# Sequence changes in a minibinder against a CENP-V/GFA domain-containing protein

The target was a CENP-V/GFA domain-containing protein from Gammaproteobacteria.

Target sequence: MNDKITGRCACGGVTYSTVAEPQFTLICHCRQCQRISGSGHAAQFAVPVDQTEVEGKVTFYDQIAESGNTVSSGFCPVCGSPMFKKTSRMPEIYFFHAATMDDPSAFKPQMVVYEVAKQPWDHVDPAIPRK

Starting binder sequence: NFYRELSSSEVRRLLRIVARLLRNGGGEDEAMEILKFLWRNMRRHPDDEAEVRELEAIVYAFIYALAMGMKDISEIIRSAEEFLNQ

Computed backbone of the complex, before any changes:
């Protein structure tokens, strides 16, 4: 049995697998993450593109930051599931949404960022370091 | 192919430079290069020391903020400086 991390969109039309352990993990409360995830935060893990396979059609919503950096939010065009982000500053990394994991209980966030934007109804384990 | 582990003191010094670059504006590319160097050269200790975990979290928070093009990272900078100056 492989120790791969696997996941999919809601309809199964997009799937992925990675042999890498997450390079880092986090919860972000910024407004962009709320809008893109459709929830109070985005929970994400970072893995190398060259150790990860993505199958199926992924559509991207691109945003250009003031720096010229492009942030691309990938989603399934059939069911709308947010899958991952890519950025031009780190083209070698996928930032997958943890909710897409086949076993999401394996997700272990190392930090919470941008808590100043956290909604009052969204509660995250206070033991996780805030940055 | 020998690799040396960075000391906590060296990591702290580099992170202070990152914080200054980001506070002054216009230094995002240089800050990202330093952060990628830190990320690739930091060694995780088996006993999971609290200081090492905190320094890693600071590196990851800066990397994420810059990679995502976050407009206002002043709270991340302030939080990092508070820890780094202890």
């Amino acid at each position: 049995m492989n120790d791969k991390i696997t996941g999919r969109c809601a309809c199964g039309g997009v799937t992925y697998s990675t042999v890498a352990e997450p390079q880092f993990t986090l919860i972000c409360h910024c407004r962009q993450c709320q809008r893109i995830s459709g929830s109070g935060h985005a929970a994400q893990f970072a893995v190398p593109v060259d150790q990860t396979e993505v199958e199926g059609k992924v559509t991207f919503y691109d945003q250009i930051a003031e720096s010229g950096n492009t942030v691309s939010s990938g989603f399934c065009p059939v069911c709308g599931s947010p899958m991952f982000k890519k950025t031009s500053r780190m083209p070698e990394i996928y930032f997958f949404h943890a909710a897409t994991m086949d076993d999401p209980s394996a997700f272990k966030p190392q930090m919470v960022v941008y808590e100043v934007a956290k909604q009052p109804w969204d509660h995250v384990d206070p033991a996780i370091p805030r940055k | 192919n020998f690799y040396r582990e960075l000391s906590s003191s060296e990591v702290r010094r580099l992170l202070r430079i990152v914080a200054r670059l980001l506070r002054n504006g216009g230094g995002e590319d240089e800050a990202m290069e330093i952060l990628k160097f830190l990320w690739r050269n930091m060694r995780r200790h088996p006993d999971d020391e609290a200081e090492v975990r905190e320094l890693e979290a600071i590196v990851y928070a800066f990397i994420y903020a810059l990679a995502m093009g976050m407009k206002d990272i002043s709270e991340i900078i302030r939080s990092a400086e508070e820890f780094l100056n202890q």

All structures and binding effects reported here were predicted computationally, and none was measured.

## 1. E56R/K71E

The starting binder served as the first reference. Its E56, in helix 3, had no stable target contact, while loop residue K71 formed a salt bridge with target E66. E56R/K71E was expected to leave the strength of the complex about unchanged, and the reference was kept. R56 remained unengaged, and E71 placed a like charge near target E66. The original salt bridge may have contributed little, or a new one between binder K36 and target E92 may have compensated.

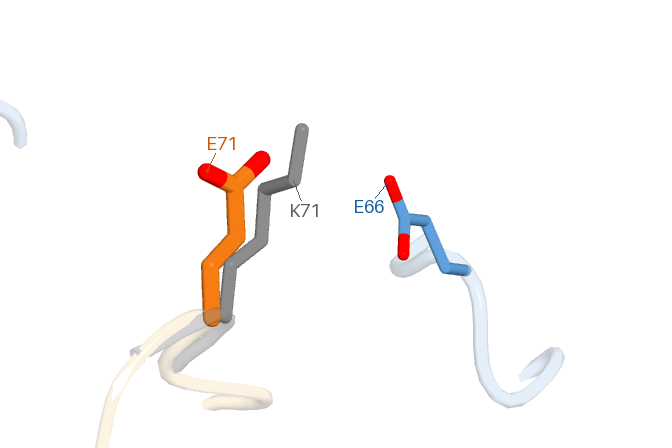
Close-up of K71E and target E66, with the old side chain in gray, the new one in orange and the target residue in blue. Only one of the repeated predictions is pictured each time, with dashes for its possible hydrogen bonds; some don't hold up in repeat predictions, and the text doesn't count them.

## 2. G69L/D72E/I76V

Binder loop residue G69 grazed target A65, N69 and V71, loop residue D72 grazed target Y114, and I76 in helix 4 lay marginally against target K131. This mutant was predicted to bind far more weakly than the reference and was discarded. L69 rested against target A65 and N69, and E72 and V76 against target Y114, but salt bridges from binder E28 and R40 were lost. Replacing glycine may have strained the turn after helix 3, although no change was tested alone.

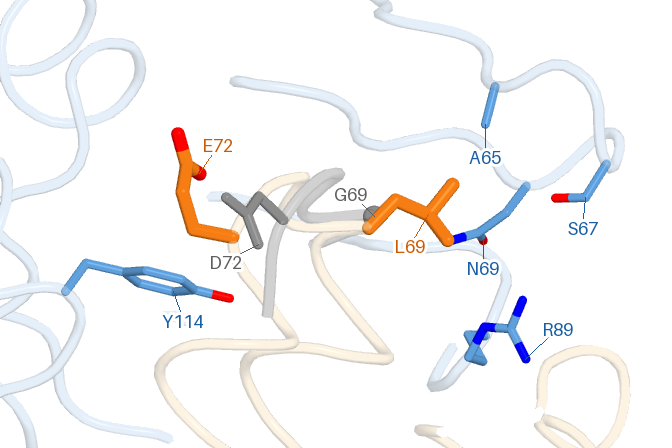
Close-up of G69L and D72E with target A65, S67, N69, R89 and Y114.

## 3. M32F/M70W

In the binder, M32 in helix 2 contacted target M90, and loop residue M70 contacted target Y114. Once M32F/M70W was made, the modelled interaction was strengthened, and this mutant became the reference. F32 covered target R89 as well as M90, while W70 reached target C28, V113 and Y114. The aromatic rings plausibly buried more surface, outweighing lost hydrogen bonds to target R89 and a lost salt bridge to target E92. Their separate contributions were unresolved.

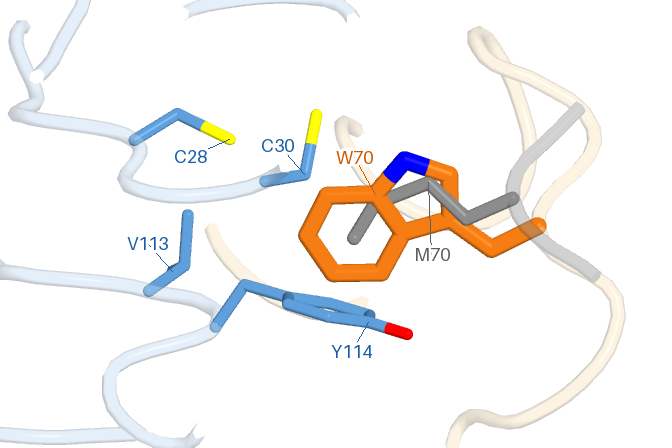
Close-up of M70W with target C28, C30, V113 and Y114.

## 4. Y60L/I63M/A67V

In binder helix 3, Y60 contacted target F24, Q110 and M111, and I63 contacted target F24 and M90. A67 touched target M90 and hydrogen-bonded through its backbone to target N69 and T87. With Y60L/I63M/A67V, the predicted association deteriorated, so the reference stood. L60 lost target Q110, and M63 kept the same partners. V67 touched target T87, R89, M90 and F95 but lost the backbone hydrogen bonds. A branched side chain may have held the helix too far from these polar groups, though the other changes could also have contributed.

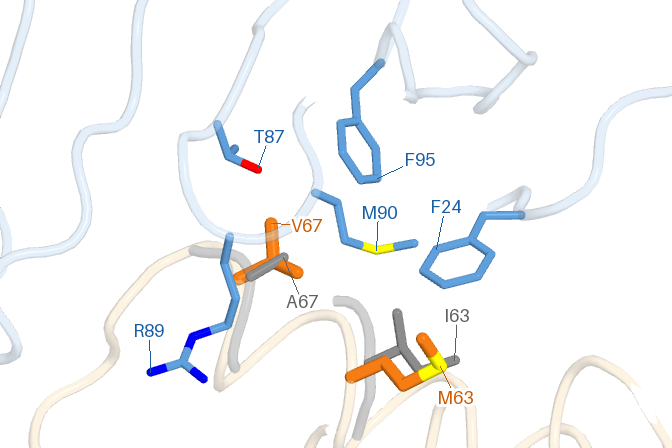
Close-up of A67V and I63M with target F24, T87, R89, M90 and F95.

## 5. L66I/K71A

Binder L66, in helix 3, lightly touched target N69 and R89, and K71 lay against target E66. L66I/K71A was expected to leave the complex about as strong as before and was not adopted. I66 contacted target R89 and formed a backbone hydrogen bond to target N69, while A71 still reached target E66. As in mutant 1, the positive charge at position 71 appeared dispensable.

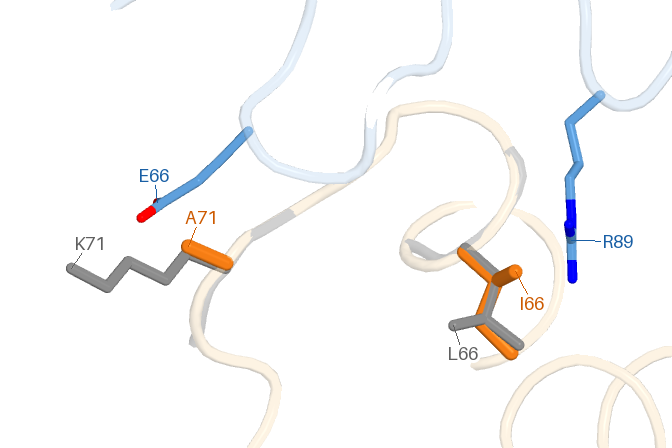
Close-up of L66I and K71A with target E66 and R89.

## 6. E5K/W70H

Binder E5, in the N-terminal loop, had no lasting target contact, whereas W70 lay across target C28, V113 and Y114. One would expect the E5K/W70H mutant to bind about as tightly as the reference, which was retained. K5 stayed off the interface, and H70 contacted target C30 and Y114. Binder A65 and I76 also met target Y114, as did a backbone hydrogen bond from binder D72. The smaller ring may have let these neighbors approach, offsetting the surface given up by tryptophan.

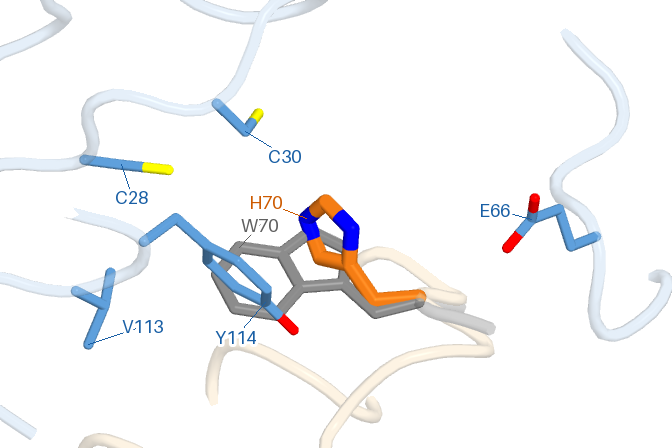
Close-up of W70H with target C28, C30, E66, V113 and Y114.

## 7. M68L/D72G

Binder M68, at the end of helix 3, sat among target V71, K85, T87 and F95, while D72 only brushed target Y114. Once M68L/D72G was made, the computed interaction was severely undermined, and the mutant was dropped. L68 no longer reached target F95, G72 remained marginal, and binder W70 lost target C28. Shorter, branched leucine may have filled this pocket less well than flexible methionine. Glycine could also have loosened the loop, and the two effects were not separated.

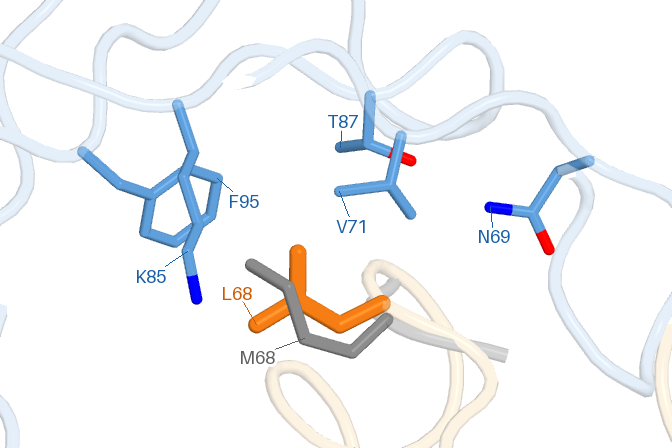
Close-up of M68L with target N69, V71, K85, T87 and F95.

## 8. A57L/W70H/I73F

Binder A57, in helix 3, only skimmed target Q110, M111 and K131. W70 contacted target C28, V113 and Y114, and loop residue I73 had no persistent partner on the target. With A57L/W70H/I73F, the predicted association improved, and this mutant became the reference. L57 settled against target Q110, P129 and K131, H70 reproduced the arrangement around target Y114 seen in mutant 6, and F73 grazed that tyrosine. Because W70H had brought no gain alongside E5K, leucine filling the space left by alanine was a plausible explanation. An effect of F73, or of the combination, remained possible.

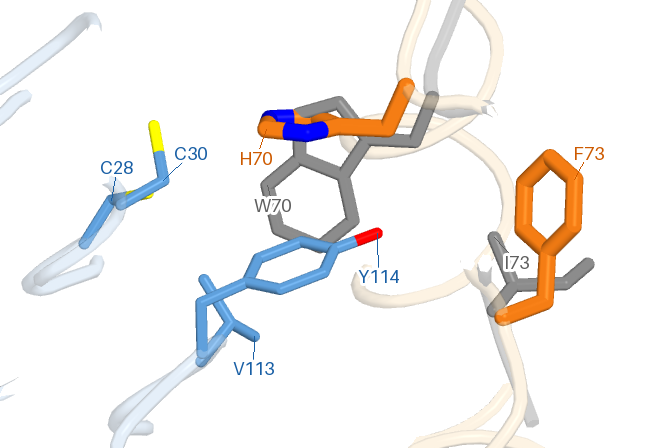
Close-up of W70H and I73F with target C28, C30, V113 and Y114.

## 9. E28D/W39F/Y60I

In binder helix 2, E28 brushed target R89, and W39 covered target Q23, F24, M90 and I93. Y60 contacted target F24 and M111. E28D/W39F/Y60I was expected to leave the complex essentially as stable, and the reference was kept. D28 remained peripheral, F39 retained only target F24, and I60 kept the partners of tyrosine. Smaller hydrophobic side chains apparently sufficed around target F24.

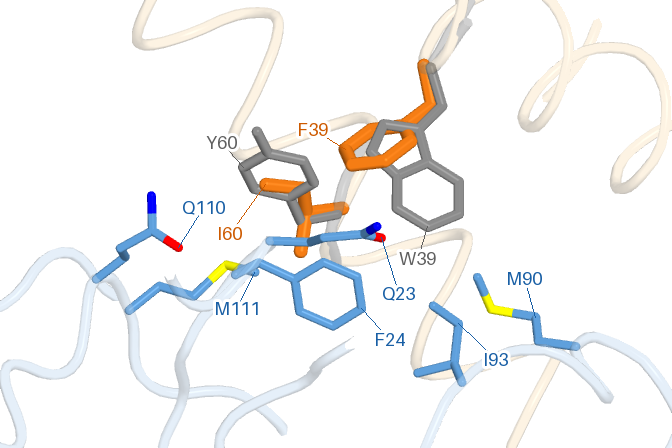
Close-up of W39F and Y60I with target Q23, F24, M90, I93, Q110 and M111.

## 10. L14Y/E28D/Y60I

Binder L14, in helix 1, made no consistent target contact, E28 grazed target R89, and Y60 lay against target F24 and M111. This mutant was predicted to bind about as tightly as the reference and was not carried forward. Y14 stayed clear of the target, while D28 and I60 kept the earlier partners. Binder W39 lost target M90 and I93, and binder Y64 lost target F24, suggesting that these particular contacts contributed little.

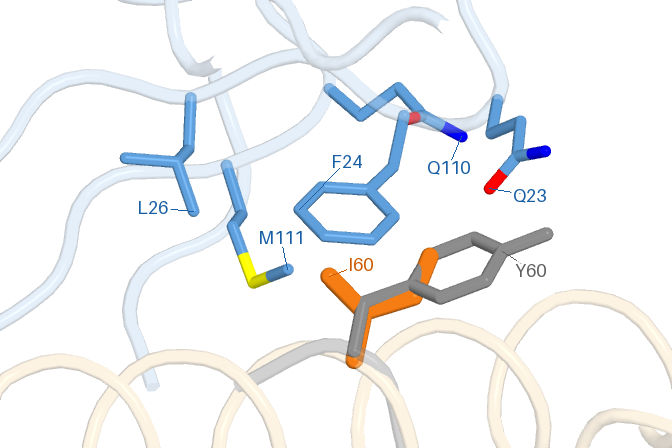
Close-up of Y60I with target Q23, F24, L26, Q110 and M111.

## 11. W39F/D48S/E49S

Binder W39 contacted target Q23, F24, M90 and I93, whereas loop residues D48 and E49 were unengaged. Once W39F/D48S/E49S was made, the modelled interaction was preserved, and the reference remained. F39 kept those partners except target I93, and binder R40 regained a salt bridge with target E92. Neither serine engaged the target, which probably explains why removing the acidic groups was tolerated.

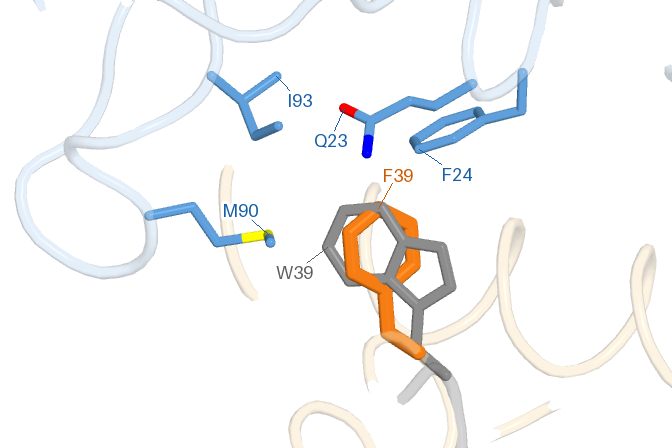
Close-up of W39F with target Q23, F24, M90 and I93.

## 12. A61E/A67S/K71Y

Binder A61, in helix 3, contacted target M111 and K131. A67 touched target T87 and M90, with backbone hydrogen bonds to target N69 and T87, and K71 formed a salt bridge with target E66. With A61E/A67S/K71Y, the computed association worsened, and the mutant was set aside. E61 added target V113 but formed no salt bridge with target K131. S67 lost target M90 and the hydrogen bond to target T87, and Y71 only grazed target E66. Since position 71 had tolerated other changes, the likelier causes were a carboxylate among nonpolar groups at 61 or a poorer fit at 67.

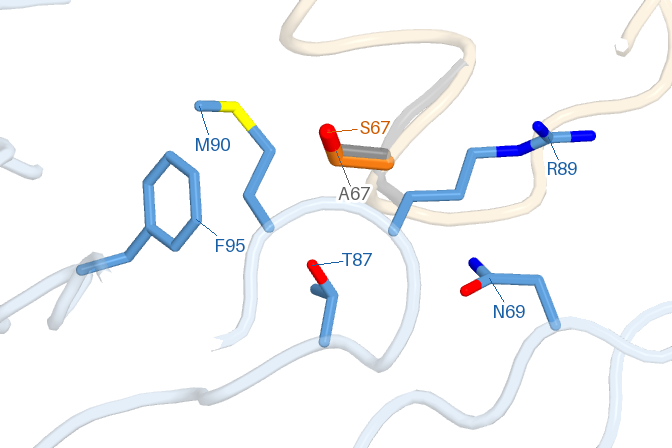
Close-up of A67S with target N69, T87, R89, M90 and F95.

## 13. E75L/I76W

In binder helix 4, E75 contacted target V116, and I76 contacted target Y114 and K131. E75L/I76W was expected to weaken the complex greatly and was not retained. L75 kept target V116 and W76 added target V113, but binder A65 lost target Y114 and binder S79 lost target K131. The bulky indole may have displaced its neighbors, although a cost from removing the charge at 75 could not be excluded.

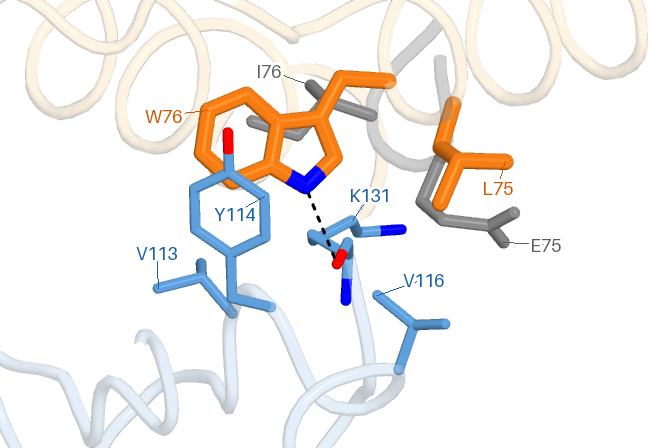
Close-up of I76W and E75L with target V113, Y114, V116 and K131.

## 14. S8N/Y60I

Binder S8, in helix 1, had no regular target contact, and Y60 touched target F24 and M111. One would expect S8N/Y60I to bind about as tightly as the reference, which stayed in place. N8 remained unengaged, I60 kept both partners, and binder L57 gained target M111. This came closest to isolating Y60I and suggested that position 60 did not need an aromatic ring.

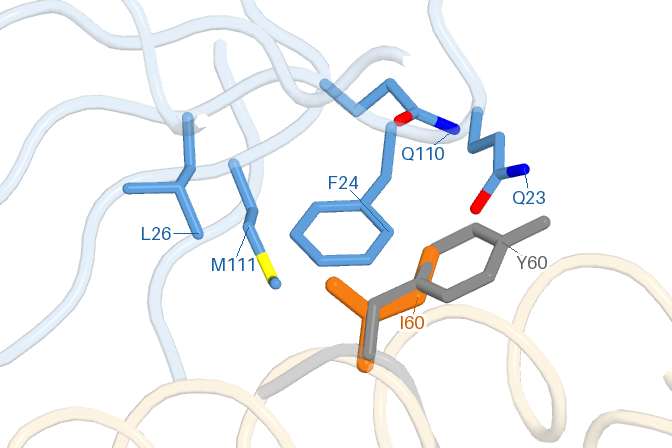
Close-up of Y60I with target Q23, F24, L26, Q110 and M111.

## 15. W39F/Y60I

Binder W39 spanned target Q23, F24, M90 and I93, and Y60 shared target F24 while also touching target M111. Once W39F/Y60I was made, the predicted interaction was maintained, so the reference was unchanged. F39 held target Q23 and F24, I60 kept its partners, and binder L57 shifted from target Q110 to M111. The agreement with mutant 9 implied that E28D had not masked a penalty there.

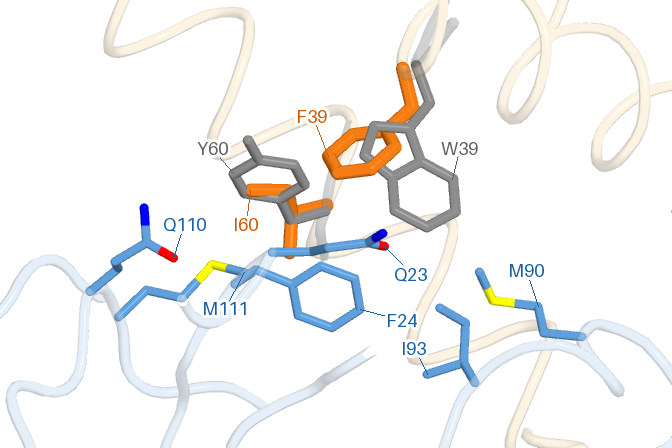
Close-up of W39F and Y60I with target Q23, F24, M90, I93, Q110 and M111.

## 16. A19I/E28D/W39F

Binder A19, in helix 1, did not engage the target, E28 skimmed target R89, and W39 covered target Q23, F24, M90 and I93. With A19I/E28D/W39F, the modelled association seemed to hold, and the reference was kept. I19 made no stable contact, D28 stayed marginal, and F39 lost only target I93. Binder I63 regained target F24, possibly offsetting the smaller ring.

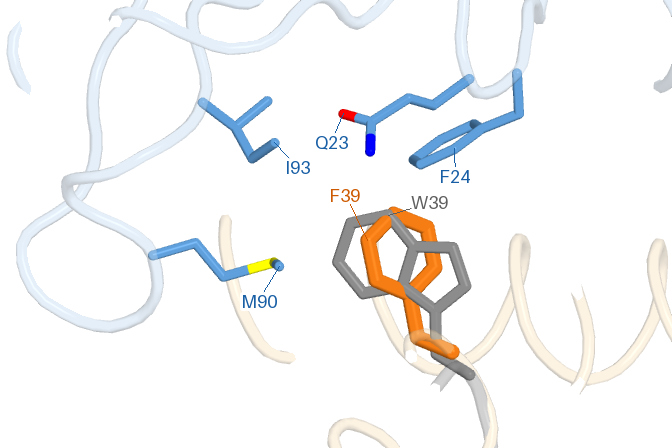
Close-up of W39F with target Q23, F24, M90 and I93.

## 17. K36S/W39F/Y60I

Binder K36, in helix 2, had no steady partner in the reference. W39 contacted target Q23, F24, M90 and I93, and Y60 contacted target F24 and M111. K36S/W39F/Y60I was expected to leave the complex similarly stable and was not adopted. S36 was unengaged, F39 gave up target I93, and I60 kept both partners. The backbone hydrogen bond from binder L66 to target R89 disappeared, suggesting that it was not essential.

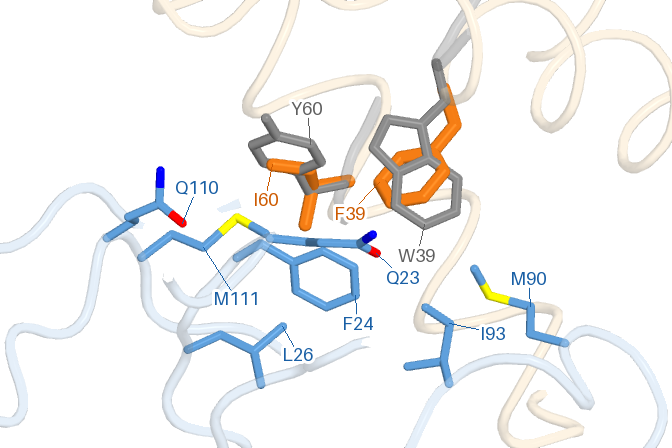
Close-up of W39F and Y60I with target Q23, F24, L26, M90, I93, Q110 and M111.

## Final design and interface preferences

Mutant 8 was the best design overall. It carried M32F/A57L/M70H/I73F relative to the starting binder and was predicted to bind more tightly, with a confidently modelled interface.

Final binder sequence: NFYRELSSSEVRRLLRIVARLLRNGGGEDEAFEILKFLWRNMRRHPDDEAEVRELELIVYAFIYALAMGHKDFSEIIRSAEEFLNQ

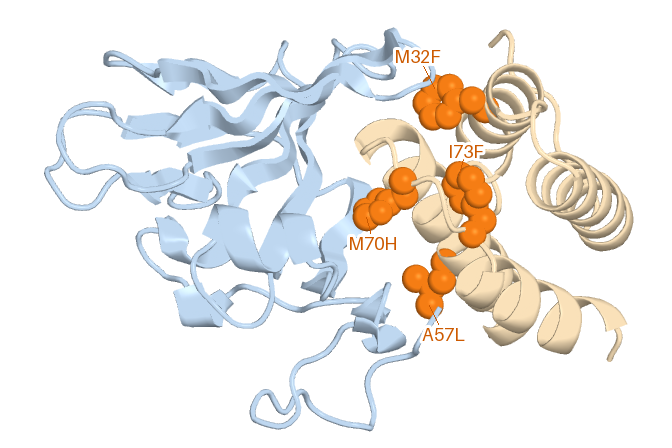
The final complex, with the target in pale blue, the binder in pale orange and side chains that differ from the start as orange spheres.

The predictions favored an interface centered on binder helix 3. Y64, which was never varied, lay against target F24, L26, C28, F95 and V113 and hydrogen-bonded to target Q44. Around it, the best design had small alanines at 61 and 67, the latter hydrogen-bonding through its backbone to target N69 and T87. It also had flexible methionine at 68 reaching target F95, and glycine at 69. Salt bridges from binder D29 to target R89 and from binder E54 to target K131 persisted but were not tested.

The predicted gains accompanied larger side chains at the flanks: phenylalanine at 32 over target R89 and M90, leucine at 57 against target Q110, P129 and K131, and tryptophan or histidine at 70 beside target Y114. Phenylalanine served as well as tryptophan at 39, and isoleucine as well as tyrosine at 60. The charge at 71 and the tested positions away from the interface appeared to matter little.

The predictions disfavored mutants that introduced a charge at 61, replaced A67, M68, G69 or D72, or altered E75 or I76. These changes were made in combination, so individual responsibility remained uncertain. Several such mutants gained contacts while losing predicted affinity, so the models favored filling open space at the flanks while avoiding disturbance to the end of helix 3, the following loop and helix 4.